Edits to a minibinder against a Pseudomonadaceae peptidase C39-like protein

The target was a peptidase C39-like domain-containing protein from Pseudomonadaceae.

Target sequence: MQALPVSNAAAALDYLGQTVVMELRWAAESTSTWGIYHVLGLVVPMAGVYESGHFLVMDAVNGGDFPDEIFWDTIRTLLPLNPHD

Starting binder: MKVEIVYVGPKEGKVVRLDIIFEVKELTDELREVLRELIEFAEKNGVFLAIQVKGEGVKLKEYEFPNATKEVVEVGEDELEKLLELVKEKLN

In silico complex, binder last:
């Protein structure tokens, strides 16, 4: 059963340009990692290239010069911090 | 705004990759809707699509492909449909 917050590009687009809280869990692990990220990009899944899409993000707490890749199937919780609801 | 369009192809008669990079401070609802149409078009046509928003001081994820073509376009906020038409033309 897959109740992932992001399972397609249309859903992912809503988060582009936002700062979000993410819970990440890899399939081989039983514990989650939590972080705050700026969503800077998205890569649409394509059969034969990427079966799962991903975000390009910048860690909002630790920073850095280069975006990281976060695949949508690793995201268990995704909460925008946008105050303009 | 400055938009960088990088595409690879045609390969076997079609464009196989499209990268779109936007230099904006904020994604407006209008721009987001244009991006939604591009995503749907790319998925329908089997085109690999990456979208990035360039901020000051942030380095982009670069995907290196031989034979890529790069176009840079200045687009006003009232010209977003023109951008959509240009990209669709390249994918045809």
């Amino acid at each position: 059963m897959q109740a992932l917050p992001v399972s397609n590009a249309a859903a992912a687009l809503d988060y582009l340009g936002q700062t979000v809280v993410m819970e990440l869990r890899w399939a081989a692990e039983s514990t989650s990692t939590w972080g705050i990220y700026h969503v800077l990009g998205l890569v649409v899944p394509m059969a034969g290239v990427y079966e799962s899409g991903h975000f390009l993000v910048m860690d909002a707490v630790n920073g850095g010069d280069f975006p990281d890749e976060i695949f949508w199937d690793t995201i268990r919780t995704l909460l925008p911090l946008n105050p303009h609801d | 705004m400055k938009v960088e369009i990088v595409y690879v192809g045609p390969k076997e008669g079609k464009v196989v990759r499209l990268d779109i990079i936007f230099e904006v401070k904020e994604l407006t609802d209008e721009l987001r809707e244009v991006l939604r149409e591009l995503i749907e078009f790319a998925e329908k046509n089997g085109v690999f699509l990456a979208i990035q928003v360039k901020g000051e001081g942030v380095k982009l994820k670069e995907y290196e492909f031989p034979n890529a073509t790069k176009e840079v376009v200045e687009v006003g906020e009232d010209e977003l449909e023109k951008l959509l038409e240009l990209v669709k033309e390249k994918l045809n």

All structures and binding effects described here were computed predictions, not laboratory measurements.

Mutant 1 introduced I39V and E43R into the starting binder, the initial parent. In the binder's first helix, I39 touched target A9, L13 and V44, and E43 touched target V44. The predicted verdict was neutral, and the parent was kept. Both replacements retained those partners, suggesting tolerance for a smaller hydrophobe at 39 and a reversed charge at 43.

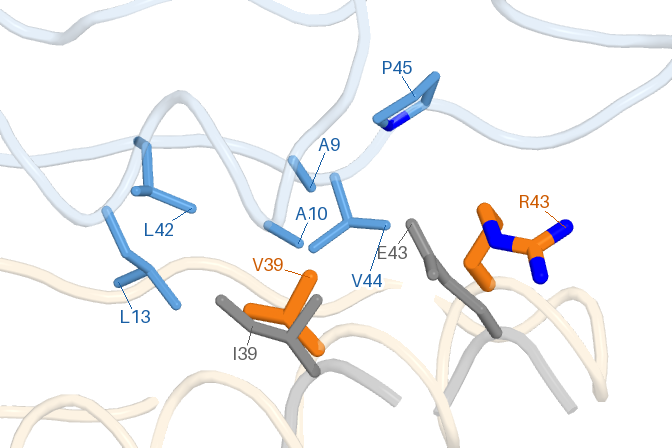
I39V and E43R near target A9, L13 and V44, with old side chains gray, new ones orange and target residues blue. Each close-up shows one of several predicted models, with close polar atoms joined by dashes; some don't hold up in repeat predictions, and the text doesn't count them.

Mutant 2 combined L27M, E43A, F48K and L49R. Binder L27 touched target L16, and E43 target V44. On strand 3, F48 lay against target V43, M46, V49 and Y50, while L49 met target V44 through packing and backbone hydrogen bonding. In the prediction, this mutant seemed to bind far more weakly than the parent, and it was discarded. No reliable binding arrangement emerged. Adjacent positive charges on a nonpolar surface were a plausible cause, although no edit was isolated.

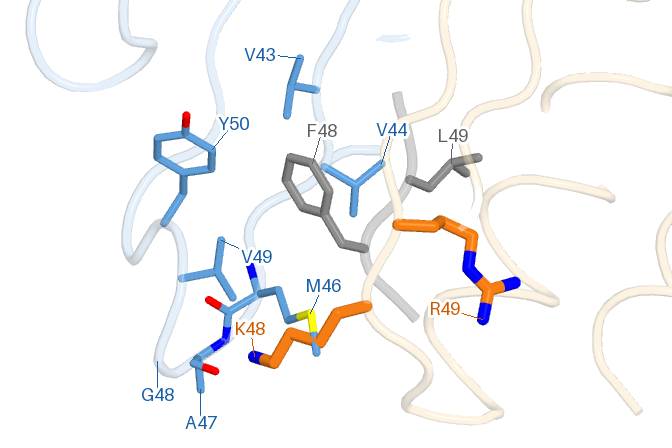
F48K and L49R, overlaid on the parent's pose, near target V43, V44, M46 and Y50.

Mutant 3 carried L35F and V53F. Helical L35 touched target L13, while V53, on strand 3, touched target L16 and paired with the target's L40 backbone. With the parent as the baseline, predicted affinity was about unchanged, and neither edit was kept. F35 additionally reached target L16, and F53 shifted its packing to target L40, so the rings may simply have redistributed hydrophobic contact.

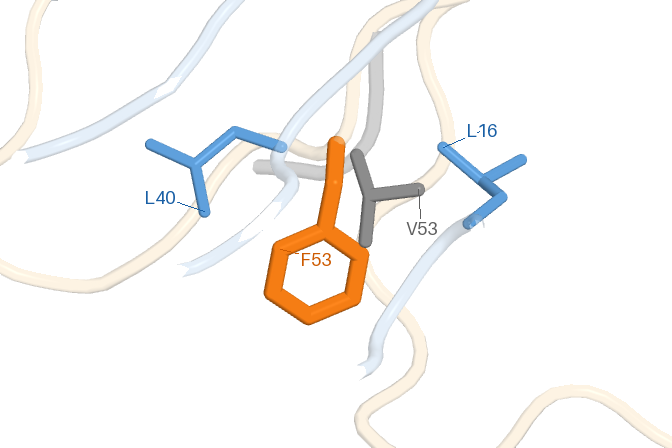
V53F beside target L16 and L40.

Mutant 4 comprised R36M, G46P, Q52Y and V53D. Binder R36 touched target L13 and formed a salt bridge with target D14; G46 grazed target M46, Q52 met target L56, and V53 target L16. If these edits were made, binding was expected to be comparable, so the parent stood. M36 touched only target A10, Y52 stayed on target L56, and D53 kept its backbone bond while adding target G17. Binder R32 gave up its bonds to the target backbone but took over the salt bridge, perhaps compensating.

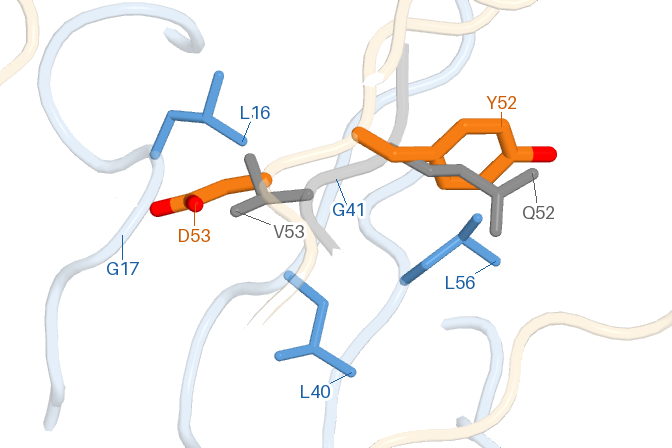
V53D and Q52Y with target L16, G17, L40 and L56.

Mutant 5 contained Y7P, A50I, K59A and A68G. Binder A50, on strand 3, skimmed target L42 and V43, loop residue K59 rested on target F66, and Y7 and A68 had no stable partners. In terms of predicted binding, the mutant was on par with the parent and was not adopted. I50 packed against target V43 and A59 still reached target F66, suggesting that the long lysine was dispensable here.

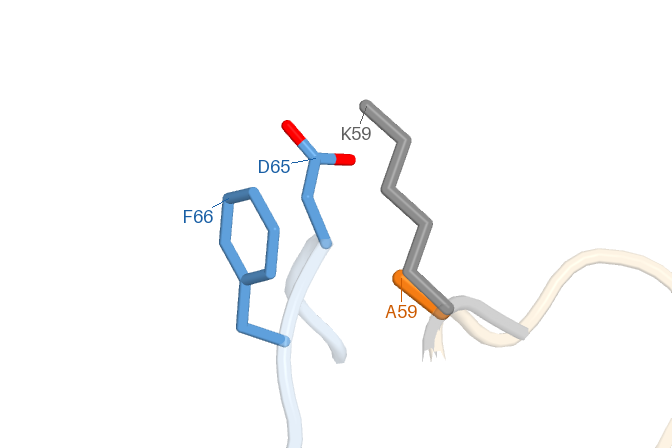
K59A beside target D65 and F66.

Mutant 6 examined F48R and I51L on strand 3. F48 covered target V43, M46, V49 and Y50, while I51 packed and backbone-paired with target L42. The predicted call was no appreciable effect, and the parent remained. L51 preserved its contacts, and R48 lost only target V49. Arginine's aliphatic stem probably stood in for the ring, so positive charge at 48 seemed insufficient to explain mutant 2.

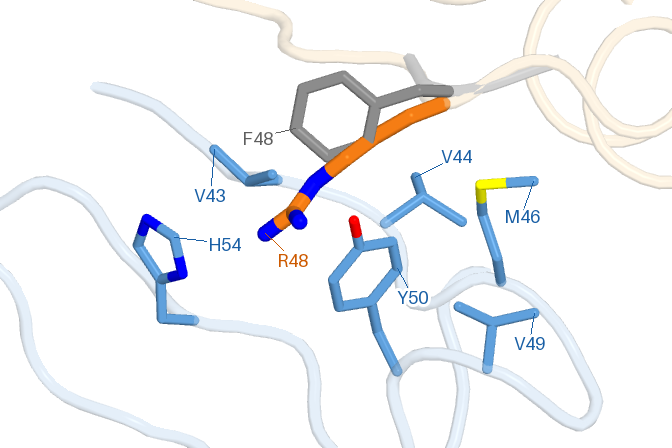
F48R among target V43, M46, V49 and Y50.

Mutant 7 made the single edit G55R at a binder loop position without a persistent target contact. The computed verdict was a gain, and this became the parent. R55 only brushed target L40, which hardly explained the result. Replacing a flexible glycine may have steadied the loop.

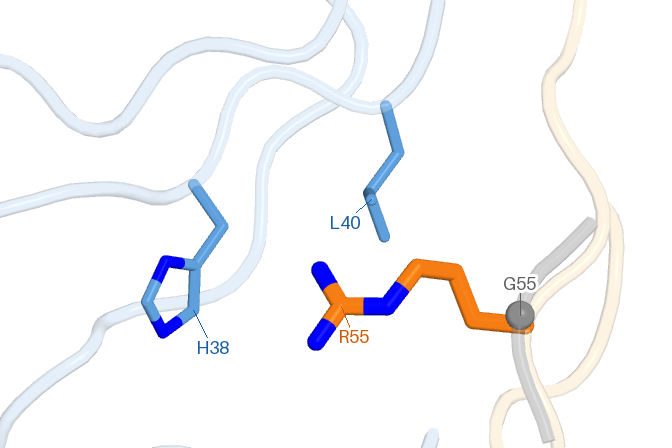
G55R near target H38 and L40.

Mutant 8 carried E74I on strand 4, where the glutamate made no lasting target contact. As modelled, it seemed to bind about as strongly as the parent and was not kept. I74 likewise found no partner, probably explaining the result. Binder R55 packed and hydrogen-bonded with target H38, without evident benefit.

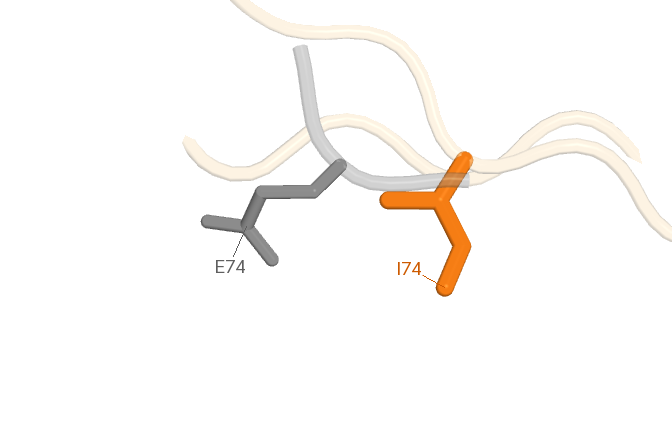
E74I, with no target residue near enough to draw.

Mutant 9 combined G46F, L49Y, I51T and Y63W. Binder G46 grazed target M46, L49 and I51 paired with target V44 and L42, and loop residue Y63 touched target V43 and Y50 and hydrogen-bonded to target H54. Predicted affinity stayed near the parent's baseline, and the edits were dropped. Y49 added target L42, while W63 lay on target V43 and L56 without the hydrogen bond. Backbone pairing and packing survived at 49 and 51, which may explain the tolerance.

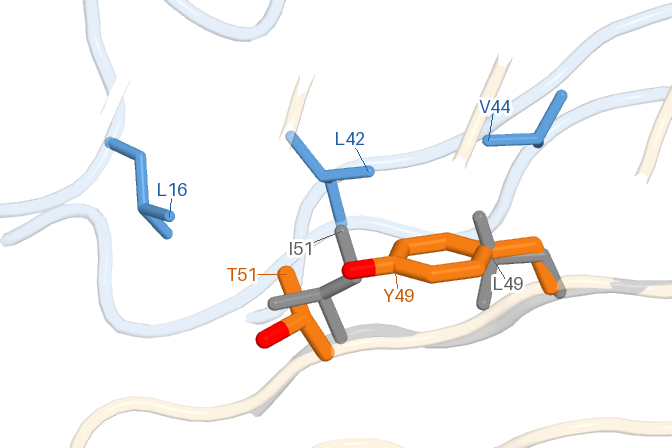
I51T and L49Y with target L16, L42 and V44.

Mutant 10 comprised V15A, F48Y, I51V and Q52F. Binder V15 had no regular partner, F48 touched target V43, V49 and Y50, I51 target L42, and Q52 target L56. If these edits were made, binding was expected to be poorer, so they were rejected. Y48 exchanged target V49 for M46, and F52 added target G41. V51 kept its backbone bond but stopped packing against target L42, unlike the earlier leucine and threonine. That gap may have contributed, as may the release of target D65 and F66 by binder K59.

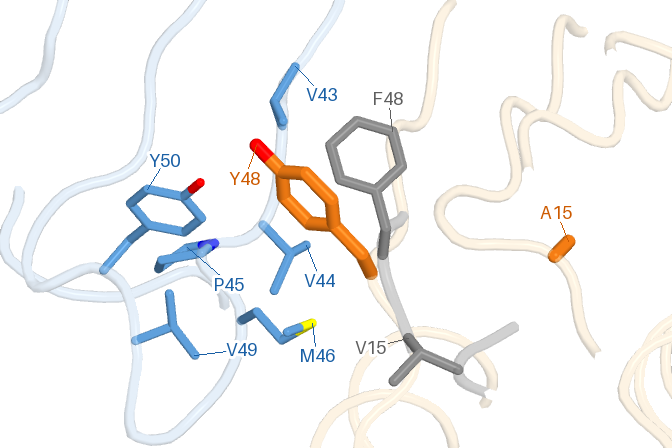
F48Y and V15A with target V43, M46, V49 and Y50.

Mutant 11 contained R17V, R55P, K61R and Y63S. Binder R17 and R55 lightly touched target V49 and L40, respectively. Loop residue K61 lay on target L56 and formed a salt bridge with target E69, while Y63 engaged target V43, Y50 and H54. In terms of modelled binding, the mutant was inferior to the parent and was set aside. P55 rested on target L40, but R61 traded its contacts for a hydrogen bond to the target's P67 backbone, and V17 and S63 were disengaged. The losses at 61 and 63 were plausible causes.

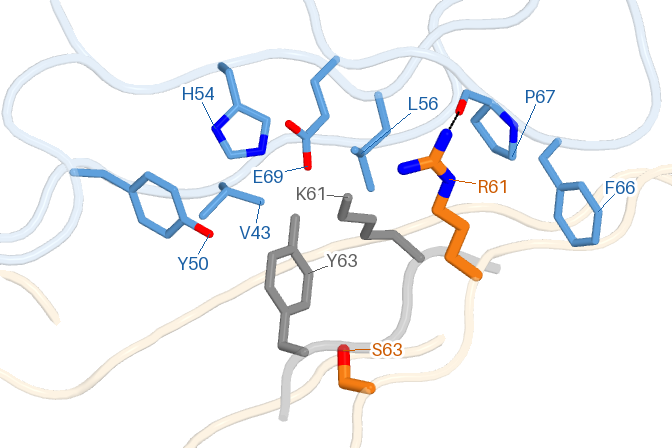
K61R and Y63S with target Y50, H54, L56, P67 and E69.

Mutant 12 examined G9A, P10K, F48L and A50I. Binder G9 and P10, on strand 1, lacked stable contacts; F48 touched target V43, V49 and Y50, and A50 skimmed target L42 and V43. The predicted call was no real change, leaving the parent in place. L48 exchanged target V43 for M46 while I50 picked up target V43, so the changes possibly balanced.

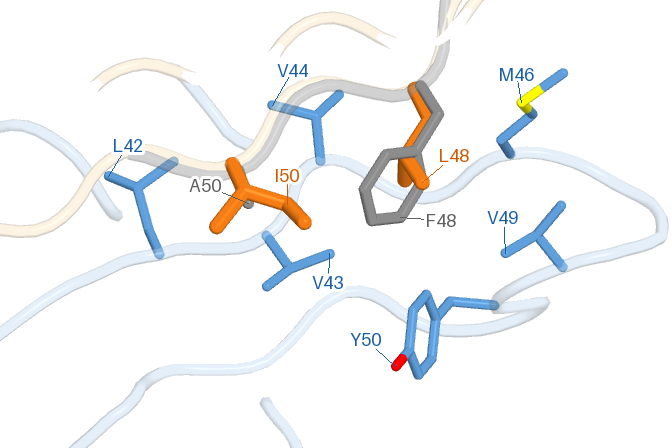
F48L and A50I near target V43, M46, V49 and Y50.

Mutant 13 paired A50I with V53L. A50 had only grazed target L42 and V43, while V53 touched target L16 and L40. The predicted verdict was a gain, and both edits joined the parent. I50 packed against target V43, and L53 retained valine's partners and backbone bond. Larger aliphatic side chains probably fitted this nonpolar surface more fully. A50I had also appeared in neutral mutants, however, and neither edit was tested alone.

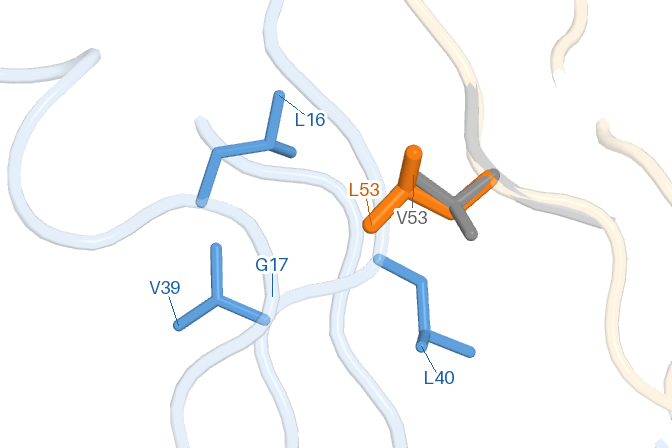
V53L with target L16, G17, V39 and L40.

Mutant 14 carried V6I and K59G. Binder V6, on strand 1, had no steady partner, whereas K59 now touched target D65 and F66, forming a salt bridge and a backbone hydrogen bond with the aspartate. In the prediction, it seemed to bind less strongly than the parent and was discarded. I6 found no partner, and G59 retained only the backbone bond. Binder L53 also left target L16. These losses may have mattered, but an indirect effect of V6I could not be excluded.

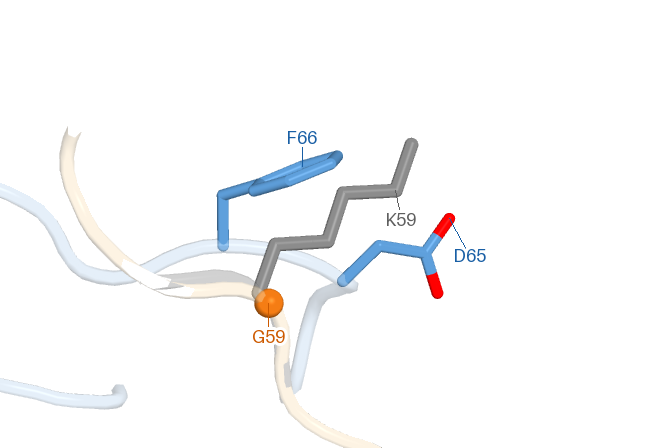
K59G beside target D65 and F66.

Mutant 15 combined Y7L, P10E, F48M and K59G. Binder Y7 and P10 lacked persistent contacts, F48 covered target V43, M46, V49 and Y50, and K59 held target D65 and F66. With the parent as the baseline, predicted affinity rose, and all four edits were carried forward. M48 touched only target M46 and Y50, G59 kept the backbone bond, and L7 and E10 remained unengaged. Elsewhere, binder R55 engaged target H38 and I39 regained target V44. Flexible methionine may have fitted better, but the contacts gave no clear explanation. K59G was evidently tolerable in this combination.

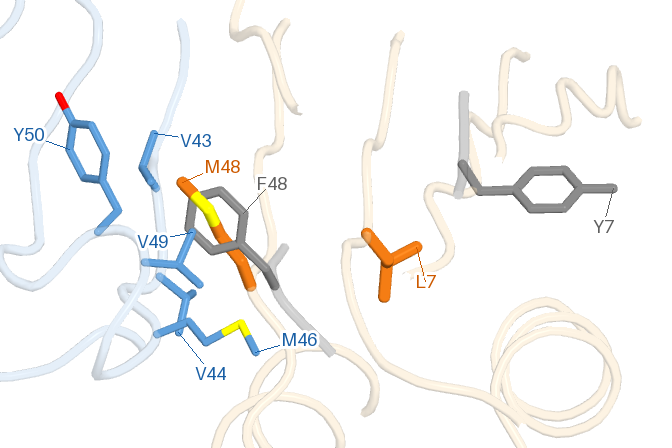
F48M and Y7L with target V43, M46, V49 and Y50.

Mutant 16 contained L49I and K61F. Binder L49 packed and paired with target V44, and K61 lay against target L56 and E69. If these edits were made, binding was expected to be poorer, so the parent was retained. I49 preserved its contacts and F61 added target P67, but binder Y63 lost a hydrogen bond to target E69, I39 left target A9, and F65 left target V49. A nonpolar ring may have suited the acidic target E69 less than lysine did, although L49I could also have contributed.

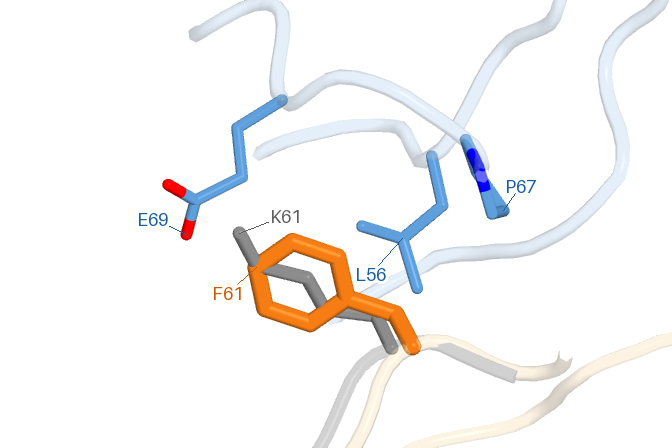
K61F near target L56, P67 and E69.

The best design was mutant 15, predicted to bind far better than the starting binder. It carried Y7L, P10E, F48M, A50I, V53L, G55R and K59G.

Final binder: MKVEIVLVGEKEGKVVRLDIIFEVKELTDELREVLRELIEFAEKNGVMLIIQLKREGVGLKEYEFPNATKEVVEVGEDELEKLLELVKEKLN

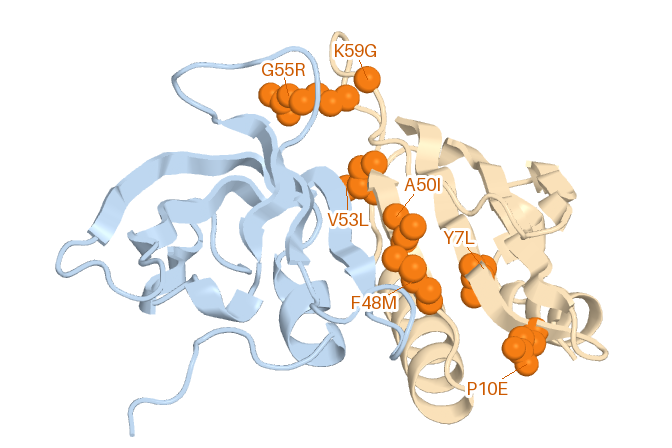
The final complex, with the target pale blue, the binder pale orange and side chains differing from the start as orange spheres.

Overall, the predictions favored a binder strand whose positions 49, 51 and 53 paired with the backbone of target V44, L42 and L40. The preferred side chains were hydrophobic: methionine at 48, leucine at 49 and 53, and isoleucine at 50 and 51. Alongside, binder L27, L35 and I39 covered the nonpolar patch around target L13 and L16, while R32 bonded to the target backbone and R36 paired with target D14. In the loops, the predictions favored arginine at 55 near target H38, the only gain traced to a single edit, lysine at 61 beside target E69, and an aromatic residue at 63 against target V43 and L56.

The predictions disfavored positive charges at both 48 and 49, lost packing at 51, arginine or phenylalanine at 61, and serine at 63. Each caution came from a mutant with several edits and therefore remained an inference.